# An antibody against a bacterial YdhG-like protein

The surface this antibody covered on its target, a bacterial YdhG-like domain-containing protein, consisted of two helices near the N-terminus, the turn between them, and two neighboring patches from later in the chain. All structures and binding effects here came from computation rather than experiment.

Target sequence: MAAEKTIDAYILGLGDWRGEIVAALRHLIREAAPETRESIKWAQPVFESHGPFAYIKAFPRQVNFGFWRGADLDDPEGLLIGDGDRMRHVTITAPDQMRPDVFTAWVRQAVALNAAKGDPTRNR

Starting antibody Fv: VH: EVQLVESGAEVKKPGSSVKVSCKASGGSFDNKAVSWVRQAPGQGLEWMGGIYPIYGLANYAQKFQGRVTITADRSTSTVYMELSGLRSEDTAVYYCARRGTRKGVDGWALWGRGTLVTVSS VL: QSVLTQPPSASGTPGQRVTISCSGSSSNIGDYYVYWYQQLPGTAPKLLIYRDDQRPSGVPDRFSGSKSGTSASLAISGLRSEDEADYYCATLDSSLIQNVFGGGTKLTVL

Here is the predicted structure of the unmutated complex.
């Protein structure tokens, strides 16, 4: 009987400034989209509303905040990066690189896109 | 300007517990981890544990696991460190520390003045 | 008993350059940022260097940090009598999932 890892355990396992960022991003997502379901999938925090819409991945010197439908998000500053059809992420290398207003808007758009178009992992 | 204000010095008997407070004055610590660091007389700095107050998530150094509890009260912007089963070697100055507010600076720029805890029989 | 090893003491004369080493491993210095703290007698520690080699505002540029492999170094040039203090390196250790301090180096200005 295997226990699922929690986002709490993920944050505690970081131990440094990245834990602050992951905790802040989780908080921001829950405030922007209170109906969001969160879990650990593919060894990282995943956030779902009509399928996955966002993930957080910590590395030793950065935290990536990614979106399954990232290519469809309003990004006039060009902060989102990635080469695939839809997925994009922003890289956060220090706590002051948080963009709460921008990130909140992306979360709301991503949830709305999944509601309108369905689960992005189920073909389109 | 945020300041970390710690509770006053304490004298304790072996086997008892101590609870030291750390209040963020002039701001909040909701998205900033708070660490506890102690220093025995003539000795170096020793990290005891820390907390992410927004979720009350605390971790502890192996040495203190089972004896230390770190908690936060977000309504008063106060973090607490409780150490139980006190021994004479727990005599130390206990500091709280966290990141400051300056852009890009993620090291612990803010420190409390320290709380002397003396354990004597 | 720190996983970060510092010399217990260092010394120099005014105007000289002194370095303080901090030796660790791939589970700490090798992967994670190193921080340096200065502790003047009777005071709380003060952040001196963050993220290996960055200075907060108010720290003179004669203090510099560097890292190579699993070792870090603090350099103090133009040594002054007020630099007499204890110096600590600090970083995350991923094996322990703990922040750790080096044992500290007492700098004496002769």
């Amino acid at each position: 009987m295997a226990a699922e890892k929690t986002i709490d355990a993920y944050i505690l396992g970081l131990g440094d400034w990245r834990g602050e960022i992951v905790a802040a991003l989780r908080h921001l997502i829950r405030e922007a989209a209170p109906e969001t379901r969160e879990s650990i999938k593919w060894a990282q925090p995943v956030f779902e509303s009509h399928g996955p819409f966002a993930y957080i991945k910590a590395f030793p010197r950065q935290v990536n905040f990614g979106f399954w439908r990232g290519a469809d998000l309003d990004d006039p500053e060009g902060l989102l990066i990635g080469d695939g059809d839809r997925m994009r992420h922003v890289t956060i290398t220090a706590p002051d690189q948080m963009r709460p207003d921008v990130f909140t808007a992306w979360v709301r758009q991503a949830v709305a896109l999944n509601a309108a178009k369905g689960d992005p992992t189920r073909n389109r | 300007e945020v300041q970390l204000v710690e509770s006053g010095a304490e004298v304790k008997k072996p086997g008892s517990s101590v609870k030291v407070s750390c209040k963020a004055s002039g701001g909040s610590f909701d998205n900033k981890a708070v660490s506890w660091v102690r220093q025995a007389p003539g000795q170096g700095l020793e990290w005891m544990g820390g907390i992410y107050p927004i979720y009350g998530l605390a971790n502890y150094a192996q040495k203190f696991q089972g004896r230390v509890t770190i908690t936060a009260d977000r309504s008063t912007s106060t973090v607490y460190m409780e150490l139980s089963g006190l021994r004479s070697e727990d005599t130390a100055v206990y500091y709280c520390a966290r990141r400051g507010t300056r852009k890009g600076v993620d090291g612990w720029a803010l420190w409390g003045r320290g709380t002397l805890v003396t354990v004597s029989s | 008993q720190s996983v970060l090893t510092q010399p217990p003491s260092a010394s120099g004369t005014p105007g000289q350059r002194v370095t303080i080493s901090c030796s660790g491993s791939s589970s700490n210095i090798g992967d994670y940022y190193v921080y340096w703290y200065q502790q003047l007698p009777g005071t709380a520690p003060k952040l001196l260097i963050y993220r290996d080699d960055q200075r907060p505002s108010g720290v003179p540029d004669r203090f510099s940090g560097s890292k190579s492999g699993t070792s870090a170094s603090l350099a103090i040039s133009g040594l002054r009598s007020e630099d007499e203090a204890d110096y600590y390196c600090a970083t995350l250790d991923s094996s322990l999932i703990q922040n750790v301090f080096g044992g500290g180096t007492k700098l004496t200005v002769l």

Numbering runs sequentially along each chain. Each design was built on and compared with the working design, the best one up to that point.

## The turn and the acidic patch beside it

The first design changed light-chain Leu92 to Trp and was more likely to bind, by the model. In CDR-L3, the leucine had rested on the target's Gly15 and Asp16, whereas the tryptophan covered Gly13, Leu14 and Gly15. Glycines leave backbone exposed, which probably suited a broad, flat ring. Heavy-chain Trp108 also gained a hydrogen bond to the target's Asp16. This became the working design.

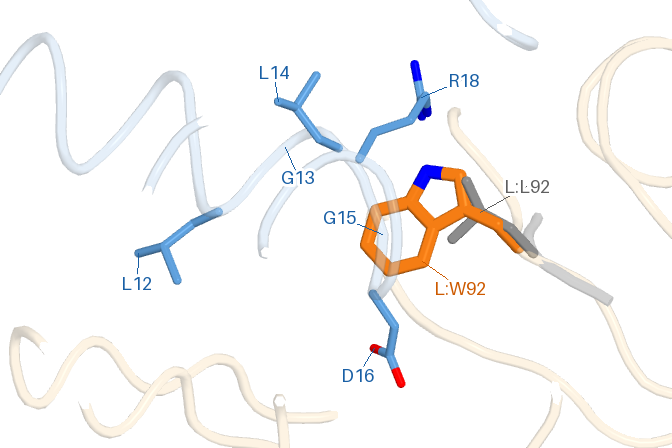
Light-chain Leu92 to Trp beside target Gly13, Leu14, Gly15 and Asp16, with the old side chain gray, the new one orange and the target's residues blue. The close-ups each come from a single predicted structure, whose polar contacts are dashed; the description keeps to bonds found in a majority of the models.

Heavy-chain Arg99 to Gln, together with light-chain Asp52 to Asn, was predicted to be very harmful. The arginine had formed a salt bridge with the target's Glu20, and the aspartate another with its Arg61. With both neutralized, the model could not place the antibody reliably. Either loss might have been responsible.

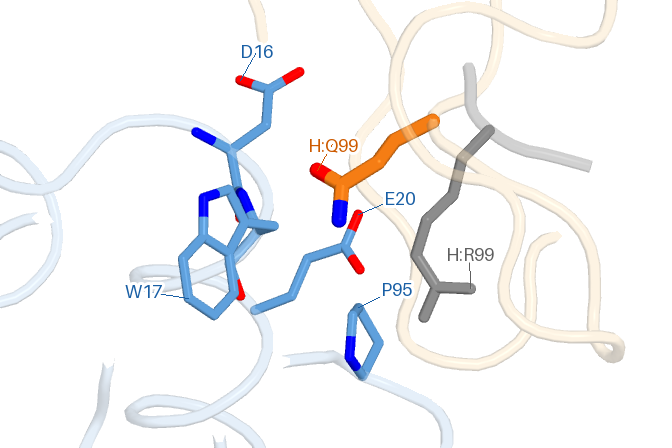
Heavy-chain Arg99 to Gln, overlaid on the earlier pose, near target Asp16, Trp17, Glu20 and Pro95.

The next design combined heavy-chain Asp30 to Ser, Lys32 to Arg and Arg99 to Lys with light-chain Trp92 to Leu, and the model rated it far less likely to bind. No dependable pose emerged. Lysine kept the charge facing the target's Glu20 but lacked arginine's flat, multi-donor tip, and leucine gave up the ring over the turn. Their effects could not be separated from the other two mutations.

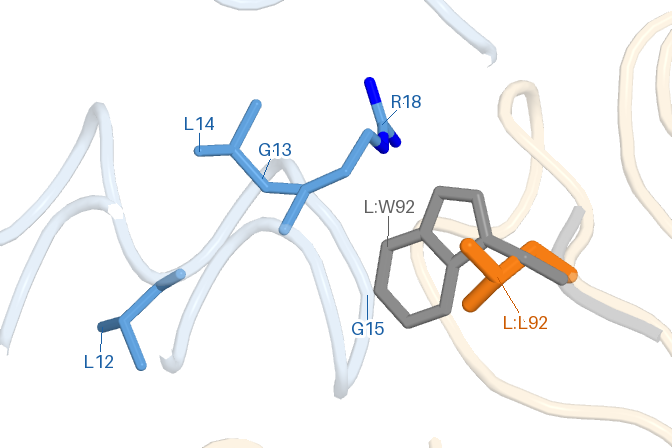
Light-chain Trp92 to Leu, overlaid on the earlier pose, near target Gly13, Leu14 and Gly15.

On its own, heavy-chain Tyr52 to Lys was predicted to do great harm. This CDR-H2 tyrosine had nestled among the target's Ile11, Leu12, Asp16, Gly19 and Glu20 and hydrogen-bonded to the Gly15 backbone. With lysine, the pose became uncertain. Despite the nearby acids, a flexible positive charge apparently could not replace the ring and its hydroxyl.

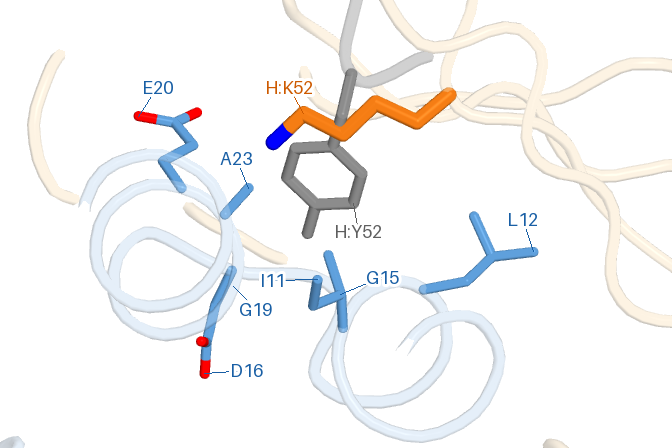
Heavy-chain Tyr52 to Lys among target Ile11, Leu12, Gly15, Asp16, Gly19 and Glu20.

## The helix face and the Trp17 flank

Heavy-chain Tyr55 to Phe and Lys103 to Gly were together predicted to be helpful. Phenylalanine kept the packing on the target's Ala23, Arg26 and His27 while giving up a hydrogen bond to the His27 backbone, and glycine shed most of the lysine's contact with target Asp96. Those losses did not explain the gain, but elsewhere heavy-chain Lys32 formed a salt bridge with the target's Glu20, and heavy-chain Tyr52 moved its hydrogen bond to the target's Leu14 backbone. Both mutations were carried forward.

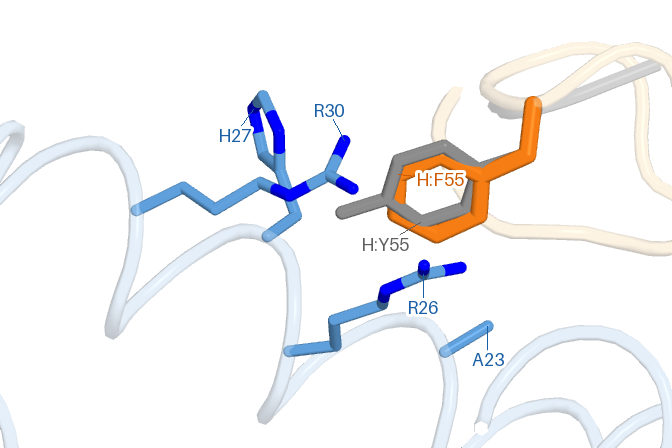
Heavy-chain Tyr55 to Phe beside target Ala23, Arg26, His27 and Arg30.

With heavy-chain Ala33 to Gly and Tyr52 to Met, plus light-chain Gly30 to Pro and Trp92 to Leu, the antibody was much less likely to bind, by the model, and had no convincing pose. Two rings around the turn were gone, as was the methyl group that heavy-chain Ala33 had set against the target's Glu20. The proline may also have strained CDR-L1.

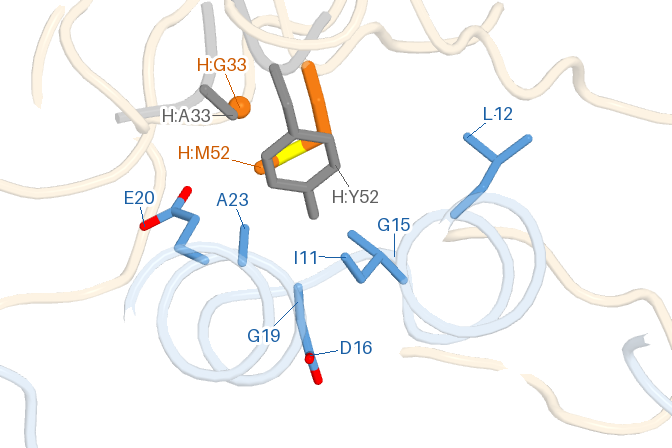
Heavy-chain Tyr52 to Met and Ala33 to Gly near target Ile11, Leu12, Gly19 and Glu20.

Light-chain Tyr35 to Leu was predicted to be very harmful. The tyrosine had only grazed the target's Trp17, and the leucine made no lasting contact, so direct contacts hardly accounted for the result. The salt bridge from heavy-chain Lys32 also disappeared, suggesting that the ring had helped position the surrounding loops.

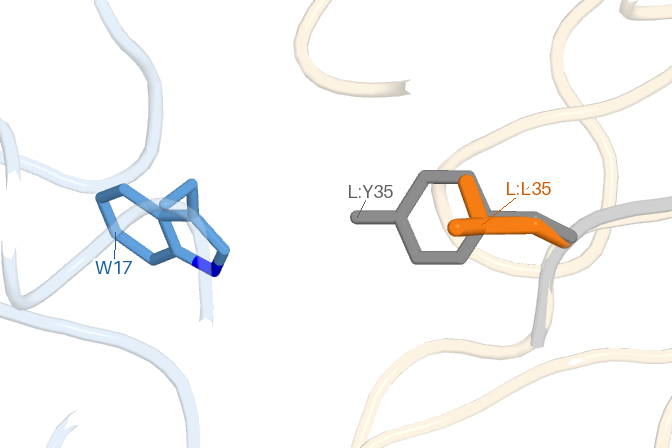
Light-chain Tyr35 to Leu near target Trp17.

Heavy-chain Arg99 to Ser, with light-chain Gly30 to Ser, Tyr33 to Trp and Asn99 to His, made binding less likely in the model. The tryptophan still lay against the target's Trp17 and Arg61, the histidine kept a hydrogen bond to its Gly15 backbone, and light-chain position 30 stayed peripheral. The short heavy-chain serine, however, scarcely reached the target's Glu20, where arginine had packed, making it a plausible culprit.

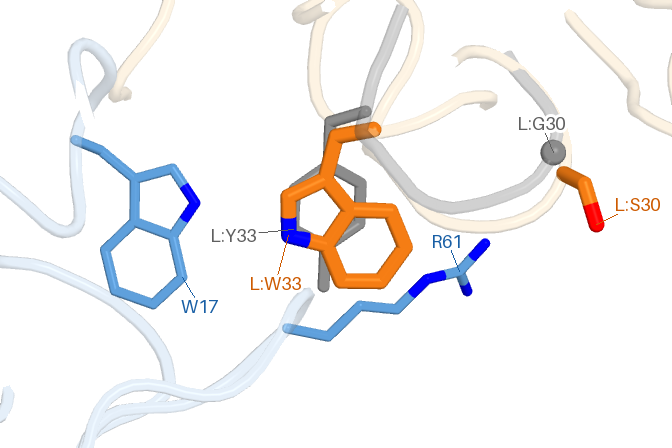
Light-chain Tyr33 to Trp and Gly30 to Ser near target Trp17 and Arg61.

Another design joined heavy-chain Phe55 to Tyr with light-chain Tyr32 to Glu, Gln54 to Glu and Ser94 to Asp, and was predicted to be strongly harmful. Light-chain Glu32 traded packing on the target's Arg18 and Pro60 for a salt bridge with Arg18, but sat near the like-charged Asp16. The other new acids made little or no contact. The restored tyrosine missed the target's Arg26, and heavy-chain Ala33 and Tyr52 lost their hydrogen bonds to the target.

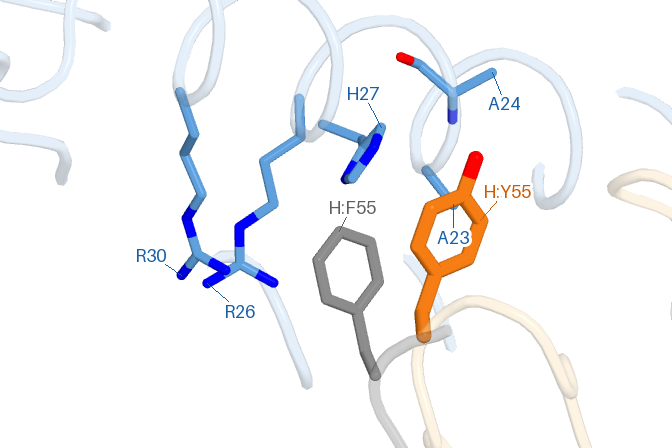
Heavy-chain Phe55 to Tyr beside target Ala23, Arg26 and His27.

## CDR-H1 and the rim of the site

The model judged heavy-chain Asn31 to Phe and Lys32 to Tyr, with light-chain Ile97 to Asn and Gln98 to Arg, helpful as a set. The asparagine in CDR-H1 had touched the target's Ala24, and phenylalanine extended that packing to His27, a reasonable fit for a small alanine beside a flat ring. Heavy-chain Tyr32 surrendered the lysine's salt bridge with target Glu20, while heavy-chain Trp108 regained its hydrogen bond to target Asp16. The light-chain pair had little direct contact. All four entered the working design.

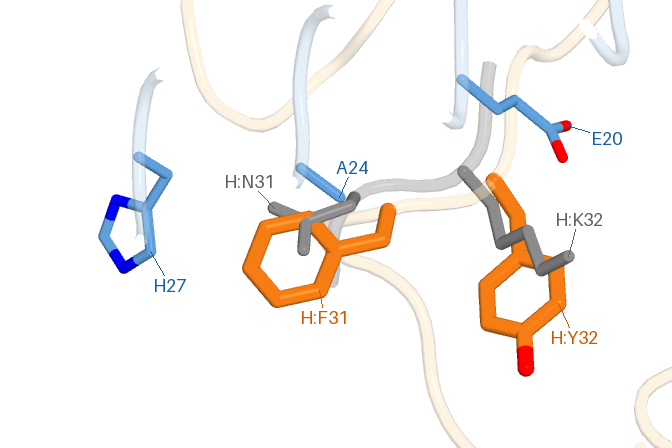
Heavy-chain Asn31 to Phe and Lys32 to Tyr near target Glu20, Ala24 and His27.

Changing heavy-chain Tyr52 to Leu, Arg99 to Tyr and Trp108 to Tyr, along with light-chain Tyr33 to Trp, left the antibody far less likely to bind, by the model. No reliable pose was found. The heavy-chain mutations had replaced the partners of the target's Leu14 backbone, Glu20 and Asp16 all at once, so none could be singled out.

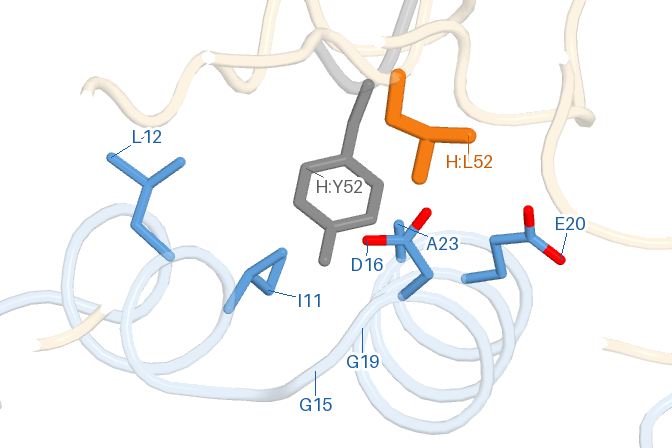
Heavy-chain Tyr52 to Leu, overlaid on the earlier pose, among target Ile11, Leu12, Gly19 and Glu20.

Heavy-chain Gly103 to Arg with light-chain Tyr32 to Glu was predicted to be harmless, though no improvement, and was not kept. The new side chains formed salt bridges with the target's Asp96 and Arg18, respectively. Meanwhile, the tyrosine's packing was lost, along with the bridge from light-chain Asp52 to target Arg61 and the hydrogen bond from heavy-chain Tyr52. Gains and losses may have canceled.

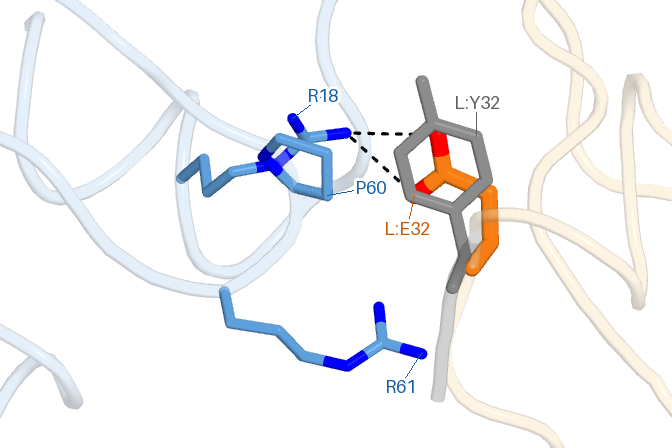
Light-chain Tyr32 to Glu near target Arg18, Pro60 and Arg61.

Binding became less likely in the model after heavy-chain Tyr52 to Ile, Phe55 to Tyr and Ala58 to Thr, plus light-chain Trp92 to Leu. Isoleucine only brushed the site that tyrosine had filled, and the new Tyr55 no longer packed on the target's His27. Of the target's turn, the leucine covered just Gly15, while position 58 remained marginal. Thinner packing in several places was the likely cost.

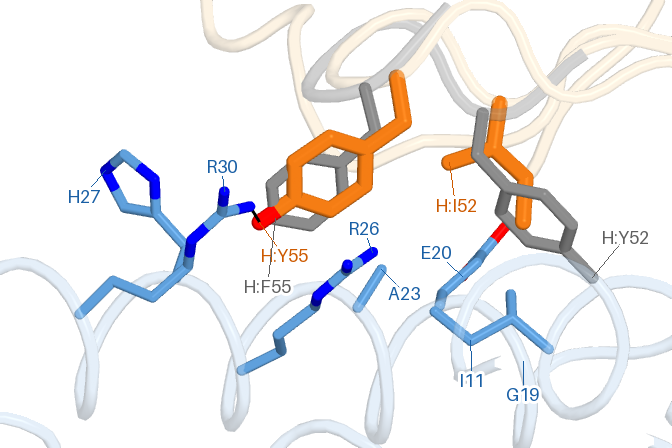
Heavy-chain Tyr52 to Ile and Phe55 to Tyr near target Ile11, Gly19, Glu20, Ala23, Arg26 and His27.

## Around His27, Pro95 and Ile11

Heavy-chain Phe31 to Arg was predicted to be harmful. The ring's packing on the target's Ala24 and His27 gave way to a glancing contact with Glu20, without a salt bridge, and heavy-chain Trp108 lost its hold on target Asp16. This single mutation supported the idea that the helix face suited a ring here better than a charge.

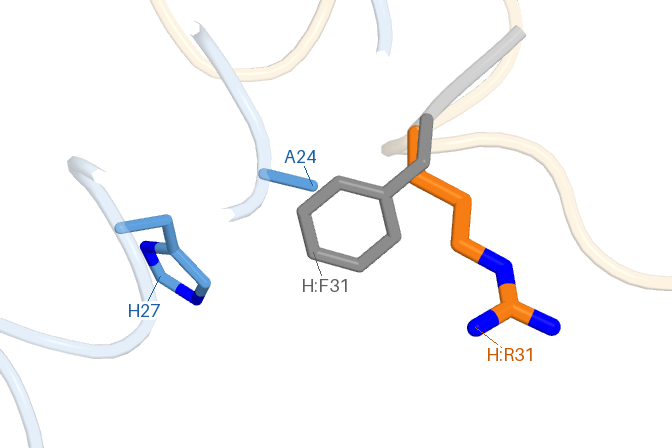
Heavy-chain Phe31 to Arg beside target Ala24 and His27.

Light-chain Arg51 to Tyr made the antibody much less likely to bind, by the model. From CDR-L2, the arginine had hydrogen-bonded to the target's Thr93 backbone and packed on Ala94. Tyrosine only skimmed those residues and nearby Trp17 and Pro95. A long, flexible donor could presumably reach the backbone where a rigid ring could not.

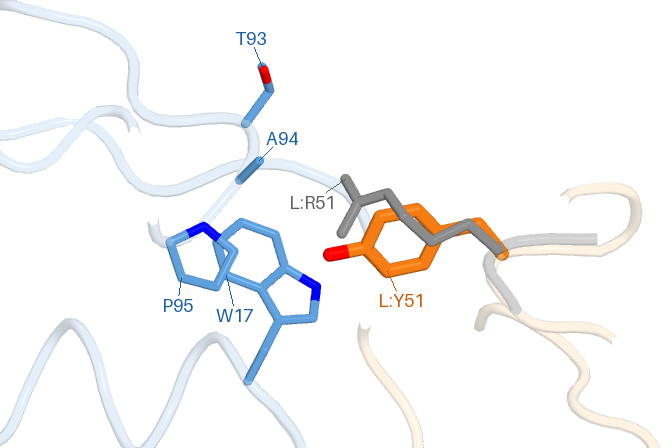
Light-chain Arg51 to Tyr near target Trp17, Thr93, Ala94 and Pro95.

For heavy-chain Ser35 to Tyr, Gly103 to Asn and Asp106 to Ser, with light-chain Asn99 to Asp, the prediction was severely harmful. The model found no trustworthy pose, so any explanation was tentative. Light-chain Asn99 had hydrogen-bonded to the target's Asp16, which an aspartate would tend to repel, and the bulky tyrosine may have crowded the same spot. Heavy-chain Asp106 had also packed on the target's Trp17 and Pro95.

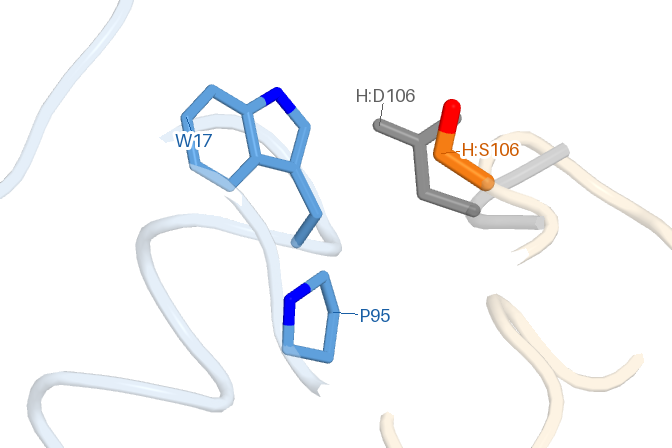
Heavy-chain Asp106 to Ser, overlaid on the earlier pose, near target Trp17 and Pro95.

Heavy-chain Tyr52 to Trp, paired with light-chain Tyr33 to Asp, was predicted to be very harmful. Tryptophan kept contact with the target's Ile11, Leu12 and Gly19 but lost Glu20 and the hydrogen bond to the Leu14 backbone. The aspartate gained a salt bridge with the target's Arg61 but abandoned the packing on it and on Trp17. The new charge pair apparently did not make up for these losses.

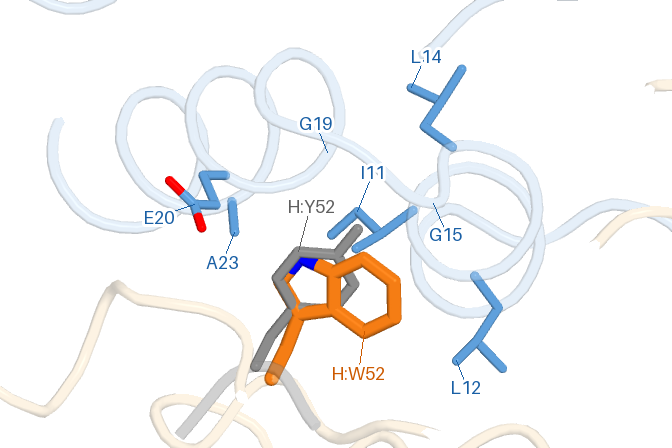
Heavy-chain Tyr52 to Trp among target Ile11, Leu12, Leu14, Gly19 and Glu20.

## What this surface wanted from a binder

The best design carried heavy-chain Phe31, Tyr32, Phe55 and Gly103 and light-chain Trp92, Asn97 and Arg98. By the model, it was far more likely to bind than the starting antibody.

Final sequence: VH: EVQLVESGAEVKKPGSSVKVSCKASGGSFDFYAVSWVRQAPGQGLEWMGGIYPIFGLANYAQKFQGRVTITADRSTSTVYMELSGLRSEDTAVYYCARRGTRGGVDGWALWGRGTLVTVSS VL: QSVLTQPPSASGTPGQRVTISCSGSSSNIGDYYVYWYQQLPGTAPKLLIYRDDQRPSGVPDRFSGSKSGTSASLAISGLRSEDEADYYCATWDSSLNRNVFGGGTKLTVL

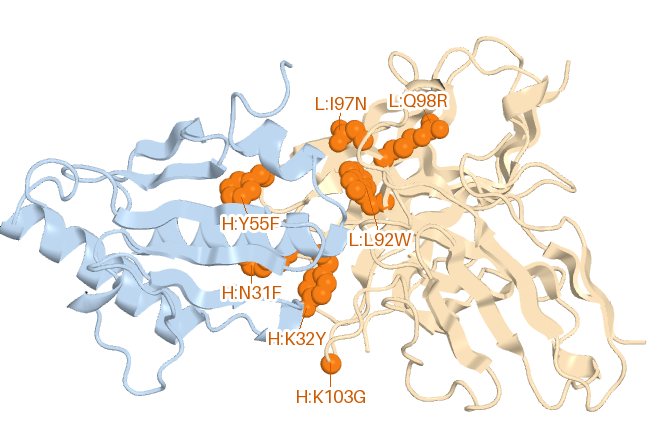
The whole final complex, with the target pale blue, the antibody pale orange and the side chains that differ from the start as orange spheres.

The predictions favored aromatic rings along the target's turn and helices: light-chain Trp92 over Gly13 to Gly15, heavy-chain Phe31 on Ala24 and His27, and heavy-chain Tyr52 between Ile11 and Glu20. Every design that replaced that tyrosine fared worse, although only lysine was tested alone. Heavy-chain Phe55 fitted the target's Ala23, Arg26 and His27, but its contribution was never isolated.

Around those rings, the model preferred heavy-chain Arg99 facing the target's Glu20 and light-chain Arg51 reaching its Thr93 backbone. The best design also offered neutral donors, heavy-chain Trp108 and light-chain Asn99, to target Asp16, and light-chain Asp52 to target Arg61. The predictions argued against trading packed rings for charges, adding acids near the target's Asp16, and assuming that a residue with little contact, such as light-chain Tyr35, was free to change.